# Editing a nanobody against a Bacillus DUF2642 protein

The target was a DUF2642 domain-containing protein from Bacillus.

Target sequence: MSNEQVNLFSIIDAYVYQSFSSIIGEMVVVQTTQGSLRGVLKTVMPDHLVVEISNRPFYIRTTEVVWVSPE

Starting nanobody, numbered sequentially along the chain: DVQLVESGGGSVQAGGSLRLSCAASGKTSSIWAMGWFRQAPGKEREGVAAGLTSSGSTYYADSVKGRFTVSLDNAENTVYLQMNSLKPEDTALYYCAATSAIIVPRHIFANYDYWGQGTQVTVSS

Co-folded model of the target and the binder:
């Protein structure tokens, strides 16, 4: 029942995933389809990012990410 | 930061070809993608073609696929646009653009930070 439901590499381009991972720990702006966030990039997973803003984690699905830029 | 200078624009008859060039200078090591945009009079600027500097992957607007080819020469910090089978609808001011943002490919034409002044392409019927 479960094997077809988890293909994490089909959610995000592997090259983009590696590029986002290379800036973990940096202050970033993340543009999403719903607006932008500014904070520290804490976690990069194939299906989501975690951005910490004022010590609070914000979970962003990678399908909603347009771009990420380090400051 | 980064300065972009386009060249190669001009006038050509339908069916003809032109090759645009864009030389980047300054802090070019931070560039994630370079590409070409165009704007016809009275229309919004639209993405045409783009390439990623590290992987060499290229992306095209549907209206130009099969006719236009973007290429990057990282040693010369230069992006090219080979435009074949030109149509009057391709008439526009063509801009070179570059970005340091890591842009997800399905949004490859979003958020370019650096822009050239543009080079005119005119295709007569």
């Amino acid at each position: 029942m479960s094997n077809e439901q988890v293909n994490l590499f089909s959610i995000i381009d592997a090259y983009v995933y590696q590029s986002f991972s290379s800036i973990i720990g940096e202050m970033v702006v993340v543009q999403t389809t719903q607006g932008s966030l500014r904070g520290v990039l804490k976690t990069v997973m194939p299906d989501h990012l975690v951005v910490e803003i004022s010590n609070r984690p914000f979970y962003i699905r990678t399908t909603e990410v347009v771009w990420v830029s380090p400051e | 930061d980064v300065q972009l200078v386009e060249s190669g624009g001009g006038s050509v008859q339908a069916g003809g070809s032109l090759r645009l060039s864009c030389a980047a200078s300054g802090k070019t090591s931070s560039i994630w993608a370079m590409g070409w945009f165009r704007q016809a009079p009275g229309k919004e600027r639209e993405g045409v073609a783009a390439g990623l500097t590290s992987s060499g992957s290229t992306y095209y607007a549907d209206s130009v696929k099969g006719r236009f080819t973007v290429s990057l020469d990282n040693a010369e910090n230069t992006v090219y646009l080979q435009m074949n089978s030109l149509k009057p609808e391709d008439t526009a001011l063509y801009y070179c653009a570059a970005t340091s943002a890591i842009i997800v490919p399905r949004h490859i034409f979003a958020n370019y930070d650096y822009w050239g002044q543009g080079t005119q392409v005119t295709v007569s019927s």

Nothing was measured in a lab, so every structure and outcome here is a computed prediction.

## 1. Alanine in place of Val104

Predicted binding with alanine in place of the binder's Val104 was much weaker. This CDR3 valine had packed against the target's Val65 and Val66 and shared a backbone hydrogen bond with Val66, a strand residue. The variant could not be placed reliably. Alanine can still make that bond, so the lost nonpolar bulk probably mattered.

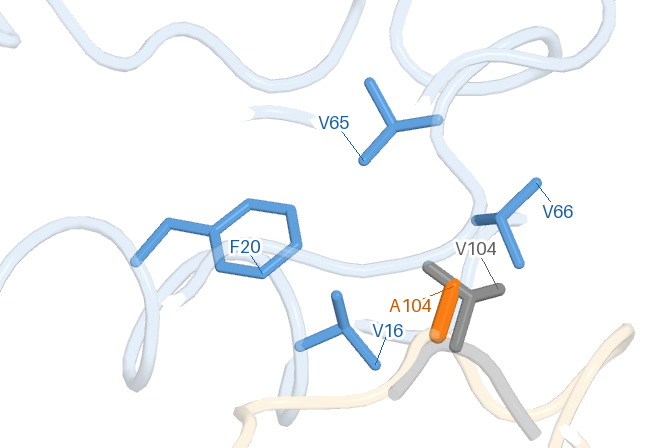
Alanine in place of Val104 near the target's Val16, Phe20, Val65 and Val66, with the old side chain gray, the new one orange and target residues blue. Dashes in these pictures mark polar contacts in a single prediction; the text goes by what most predictions agree on, which may be fewer bonds.

## 2. Phenylalanine in place of Val104

When phenylalanine was introduced in place of the binder's Val104, modelled binding declined sharply. No dependable complex emerged to compare with valine's packing on the target's Val65 and Val66. With smaller and larger side chains both losing, the site seemed to need a close fit, perhaps helped by valine's preference for extended backbone.

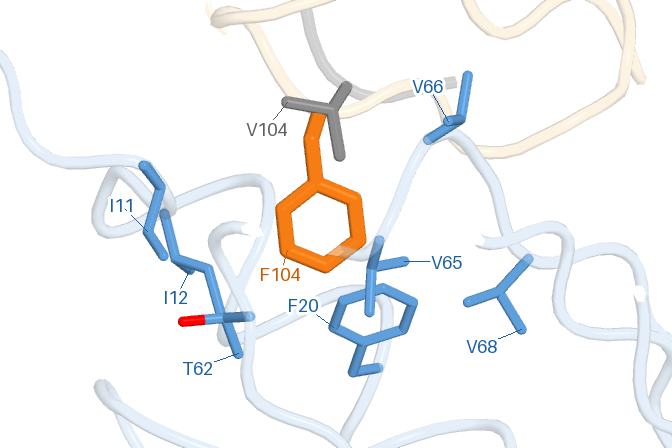
Phenylalanine in place of Val104, with target residues including Phe20, Val65, Val66 and Val68.

## 3. Tyrosine in place of Arg106

With tyrosine in place of the binder's Arg106, predicted affinity fell. The CDR3 arginine had rested against the target's Thr63 and hydrogen-bonded to its backbone. The variant's position was uncertain, but a rigid ring may have been unable to match arginine's flexible reach.

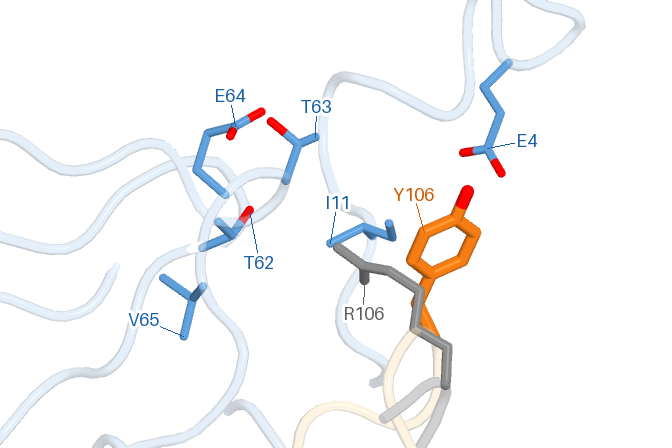
Tyrosine in place of Arg106, with target residues including Thr62, Thr63, Glu64 and Val65.

## 4. Proline in place of Val104

Proline in place of the binder's Val104 was predicted to bind the target far more loosely, with no trustworthy arrangement of the two proteins. Proline lacks an amide hydrogen and restricts the backbone, so it likely disturbed the pairing with the target's Val66 as well as valine's side-chain fit.

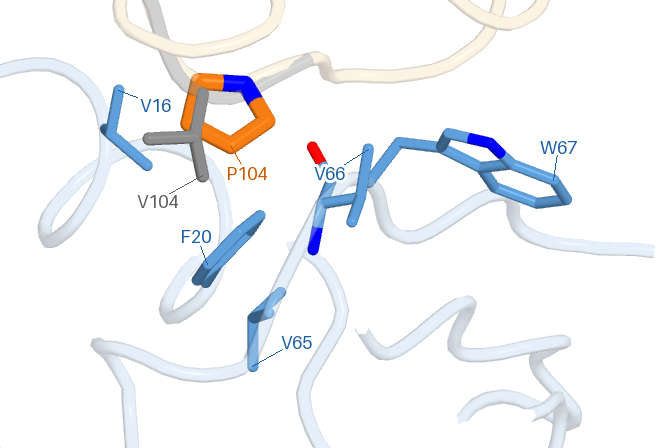
Proline in place of Val104, overlaid on the earlier design's pose near the target's Val65, Val66 and Trp67.

## 5. Proline in place of Ala101

With proline in place of Ala101, the binder was expected to bind much more weakly. This CDR3 alanine had sat against Trp67 on the target's strand, and the variant found no convincing placement. Proline's ring may have crowded the spot or bent the loop just before Ile102, which paired with the target's backbone.

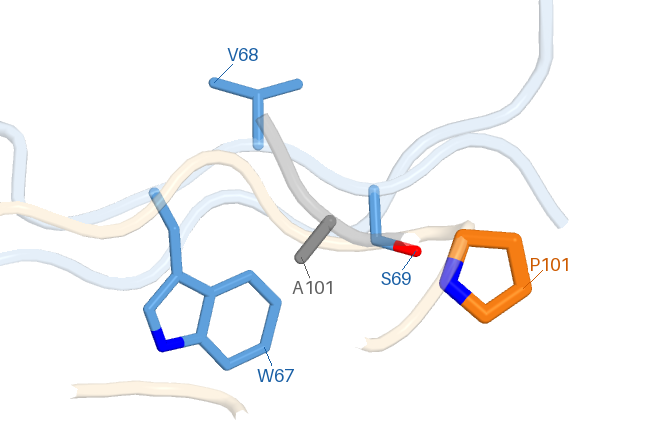
Proline in place of Ala101, overlaid on the earlier design's pose beside the target's Trp67, Val68 and Ser69.

## 6. Leucine in place of Ile102

Computed binding with leucine in place of the binder's Ile102 was much weaker. This CDR3 isoleucine had linked two target elements, touching Ser19 and Phe20 on the helix while its backbone hydrogen-bonded to Val68 on the strand. Leucine's contacts could not be established. The two are equal in size, so isoleucine's branch next to the backbone probably mattered.

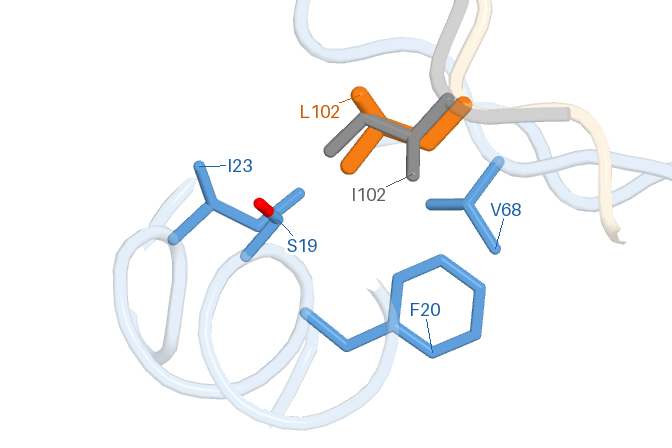
Leucine in place of Ile102, with the target's Ser19, Phe20, Ile23 and Val68.

## 7. Glutamate in place of Ala101

When glutamate went in place of the binder's Ala101, predicted binding dropped steeply, leaving no credible model of the complex. A longer, charged side chain was plausibly a poor substitute for a methyl group lying against the target's Trp67.

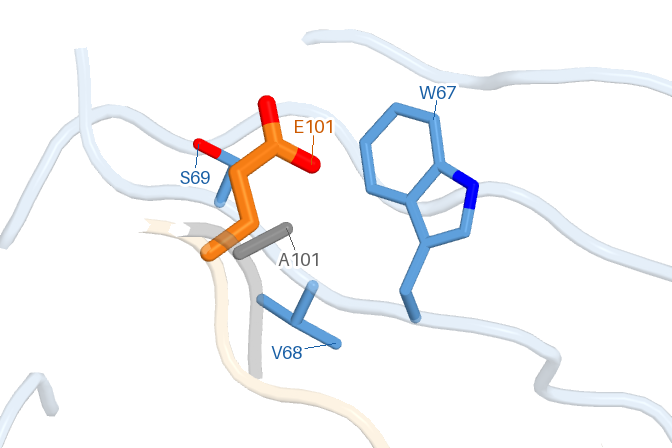
Glutamate in place of Ala101, overlaid on the earlier design's pose beside the target's Trp67, Val68 and Ser69.

## 8. Leucine in place of His107

With leucine in place of the binder's His107, modelled affinity fell far below the running best. The CDR3 histidine had leaned on the target's Val66, whereas the variant did not dock reliably. Leucine would ordinarily suit a valine neighbour, so a flat ring may have mattered more than greasiness.

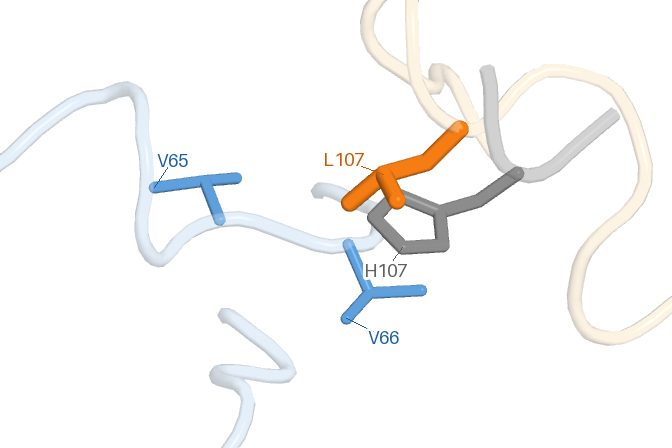
Leucine in place of His107, with the target's Val65 and Val66.

## 9. Tyrosine in place of Trp32

Tyrosine in place of the binder's Trp32 was predicted to bind more tightly, and this candidate became the running best. The CDR1 tryptophan had touched Tyr15 and Ser19 on the target's helix, while tyrosine kept only Tyr15. The smaller ring may have settled more comfortably there, though the contacts alone did not explain the gain.

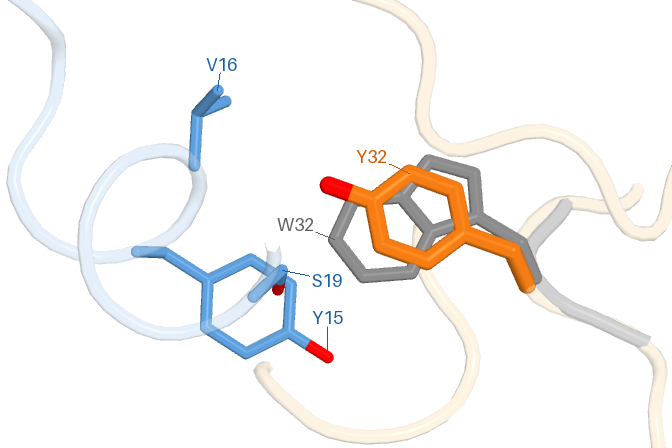
Tyrosine in place of Trp32, with the target's Tyr15, Val16 and Ser19.

## 10. Tyrosine in place of His107

With tyrosine in place of His107, the binder was expected to bind more strongly, and the edit joined Tyr32 in the running best. Both rings packed against the target's Val66. Tyrosine probably offered that valine a broader, less polar face while keeping the flat shape that leucine lacked.

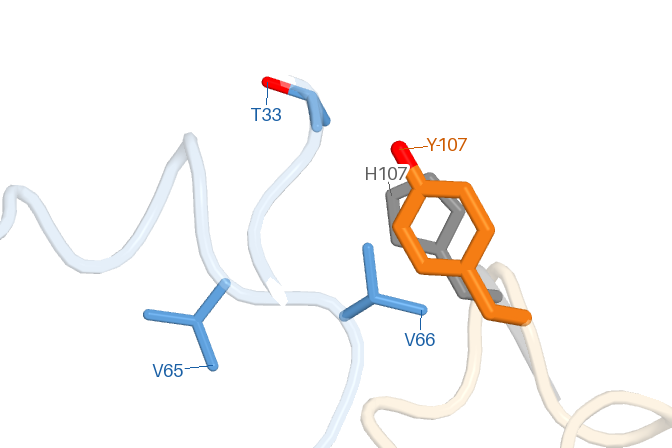
Tyrosine in place of His107, with the target's Thr33, Val65 and Val66.

## 11. Glycine in place of Val104

Predicted binding with glycine in place of the binder's Val104 was far weaker than for the running best, and the binding mode was unresolved. Glycine left no side chain to meet the target's Val65 and Val66, and likely loosened the backbone that paired with Val66.

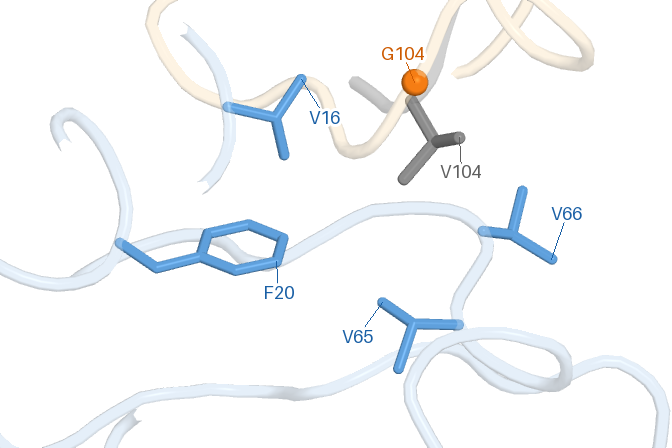
Glycine in place of Val104, overlaid on the earlier design's pose near the target's Val16, Phe20, Val65 and Val66.

## 12. Leucine in place of Ala101

When leucine was introduced in place of the binder's Ala101, computed binding declined greatly. In the running best, alanine touched both Trp67 and Ser69 of the target, but the variant had no dependable placement. Leucine is uncharged and leaves the backbone free, so limited room looked like the common problem here.

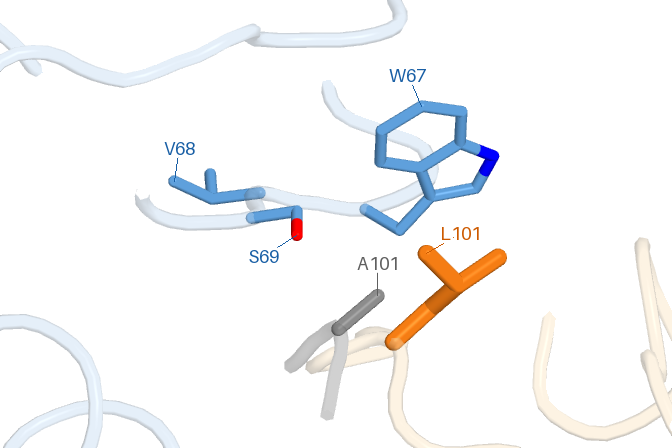
Leucine in place of Ala101, with the target's Trp67, Val68 and Ser69.

## 13. Leucine in place of Asn111

With leucine in place of the binder's Asn111, predicted affinity fell a long way. The CDR3 asparagine had lain against the target's Trp67, while leucine made no consistent contact with the target. Asparagine's flat, polar amide may have suited the indole ring better, or helped hold the loop's shape.

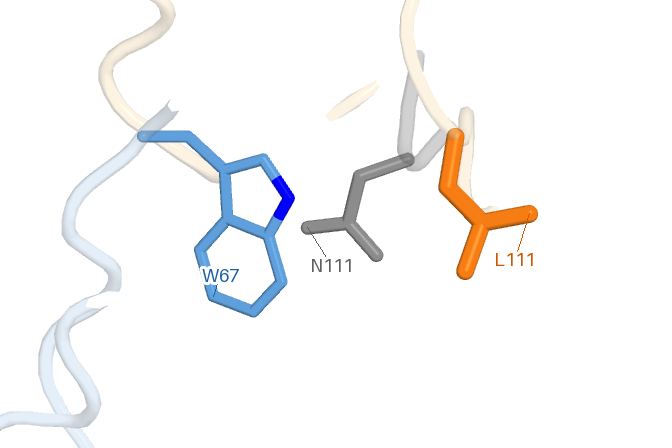
Leucine in place of Asn111, with the target's Trp67.

## 14. Methionine in place of Ala101

Methionine in place of the binder's Ala101 was predicted to bind more loosely. It kept alanine's contacts with the target's Trp67 and Ser69, but others shifted. The binder's Val104 gained the target's Phe20 and Tyr107 gained Val65, while Ile102 lost Ile23 and Asn111 lost Trp67. Flexible methionine apparently fitted where leucine had not, at the cost of nudging the loop.

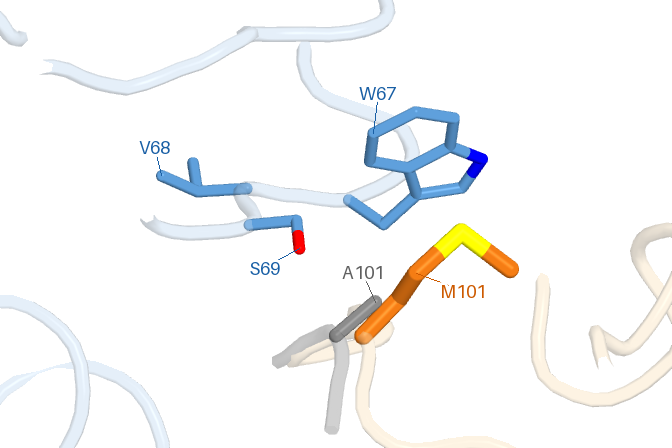
Methionine in place of Ala101, with the target's Trp67, Val68 and Ser69.

## 15. Glycine in place of Ser54

With glycine in place of Ser54, the binder was expected to bind more strongly, and this edit was carried forward with Tyr32 and Tyr107. The CDR2 serine had packed against the target's Tyr15 and hydrogen-bonded to it, whereas glycine only grazed it. Those losses did not account for the improvement. Glycine may have relaxed the loop around Tyr15.

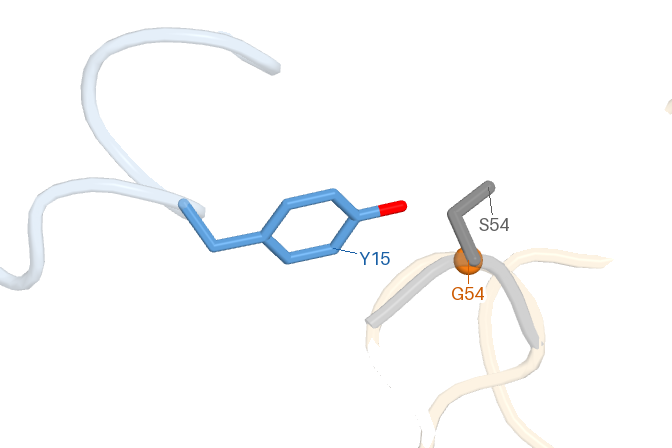
Glycine in place of Ser54, with the target's Tyr15.

## 16. Proline in place of Ile103

Modelled binding with proline in place of the binder's Ile103 was much weaker. The CDR3 isoleucine had packed against the target's Trp67, but proline merely brushed Val16, Val66 and Trp67. The binder's Tyr32 also lost its contact with the target's Tyr15. A kink between the backbone-paired Ile102 and Val104 may have shifted the whole binder.

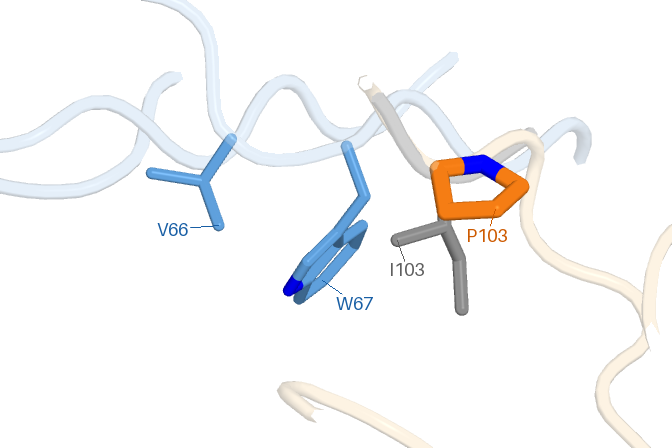
Proline in place of Ile103, with the target's Val66 and Trp67.

## 17. Proline in place of Tyr107

When proline went in place of the binder's Tyr107, predicted binding declined sharply, and the complex could not be modelled with any certainty. The edit removed the aromatic face lying on the target's Val66 and constrained the backbone. Together with the leucine result, this suggested a preference for an aromatic ring.

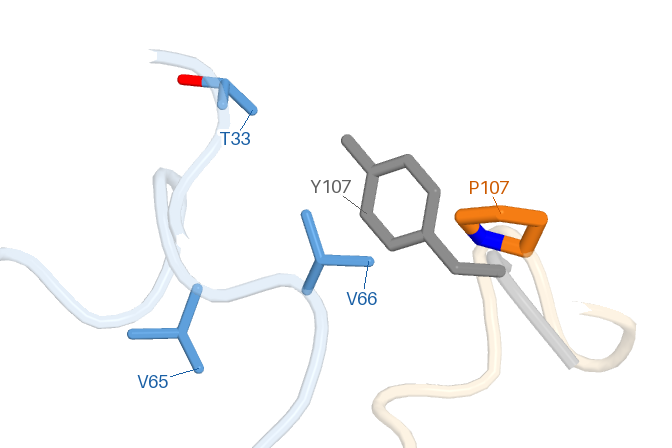
Proline in place of Tyr107, with the target's Thr33, Val65 and Val66.

## 18. Aspartate in place of Ala110

With aspartate in place of the binder's Ala110, predicted affinity stayed about level, and the edit was not kept. This CDR3 alanine had only skimmed the target's Val66 and Trp67, and aspartate skimmed Val66 alone. At the rim of the interface, the charge could probably stay in water.

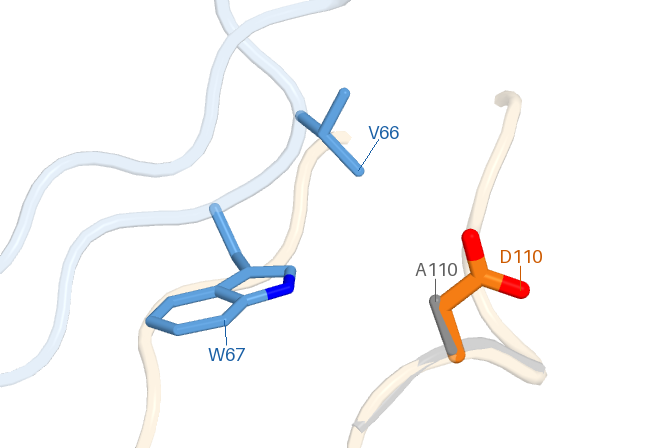
Aspartate in place of Ala110, with the target's Val66 and Trp67.

## The overall best and what the target wants

The overall best was candidate 15, carrying Tyr32, Gly54 and Tyr107, and it was predicted to bind far better than the starting nanobody, with a confidently modelled interface.

Final sequence: DVQLVESGGGSVQAGGSLRLSCAASGKTSSIYAMGWFRQAPGKEREGVAAGLTGSGSTYYADSVKGRFTVSLDNAENTVYLQMNSLKPEDTALYYCAATSAIIVPRYIFANYDYWGQGTQVTVSS

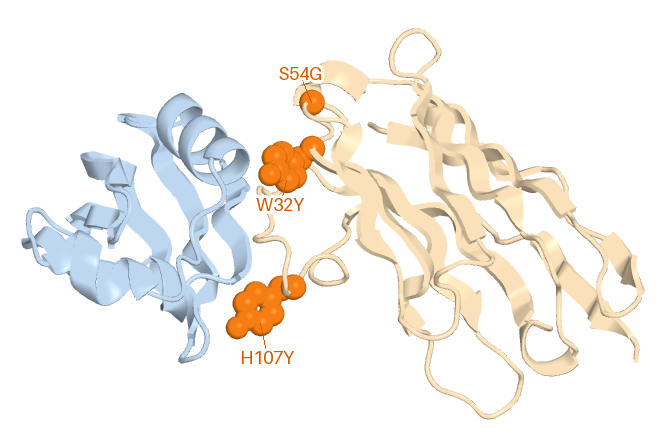
The final complex, with the target pale blue, the binder pale orange and the side chains changed from the start as orange spheres.

The predictions favored an extended CDR3 running along the target's strand, with the binder's Ile102 and Val104 hydrogen-bonded to the backbone of Val68 and Val66. Both positions appeared to need their beta-branched, nonpolar side chains, Ile102 for the target's Ser19, Phe20 and Ile23, and Val104 for Val65 and Val66. The target's Trp67 was best served by the binder's small Ala101 together with Ile103 and Asn111, and its Val66 by an aromatic ring at binder position 107, preferably tyrosine.

Around the target's Tyr15, the predictions favored tyrosine at binder position 32 and glycine at 54, alongside the untested Leu52 and Ser55. Arginine beat tyrosine at 106, although it was not among the final design's main contacts, and 110 tolerated a negative charge. The edits to avoid, on these predictions, were extra bulk at 101, resizing 104, leucine at 102, 107 or 111, and proline at 101, 103, 104 or 107.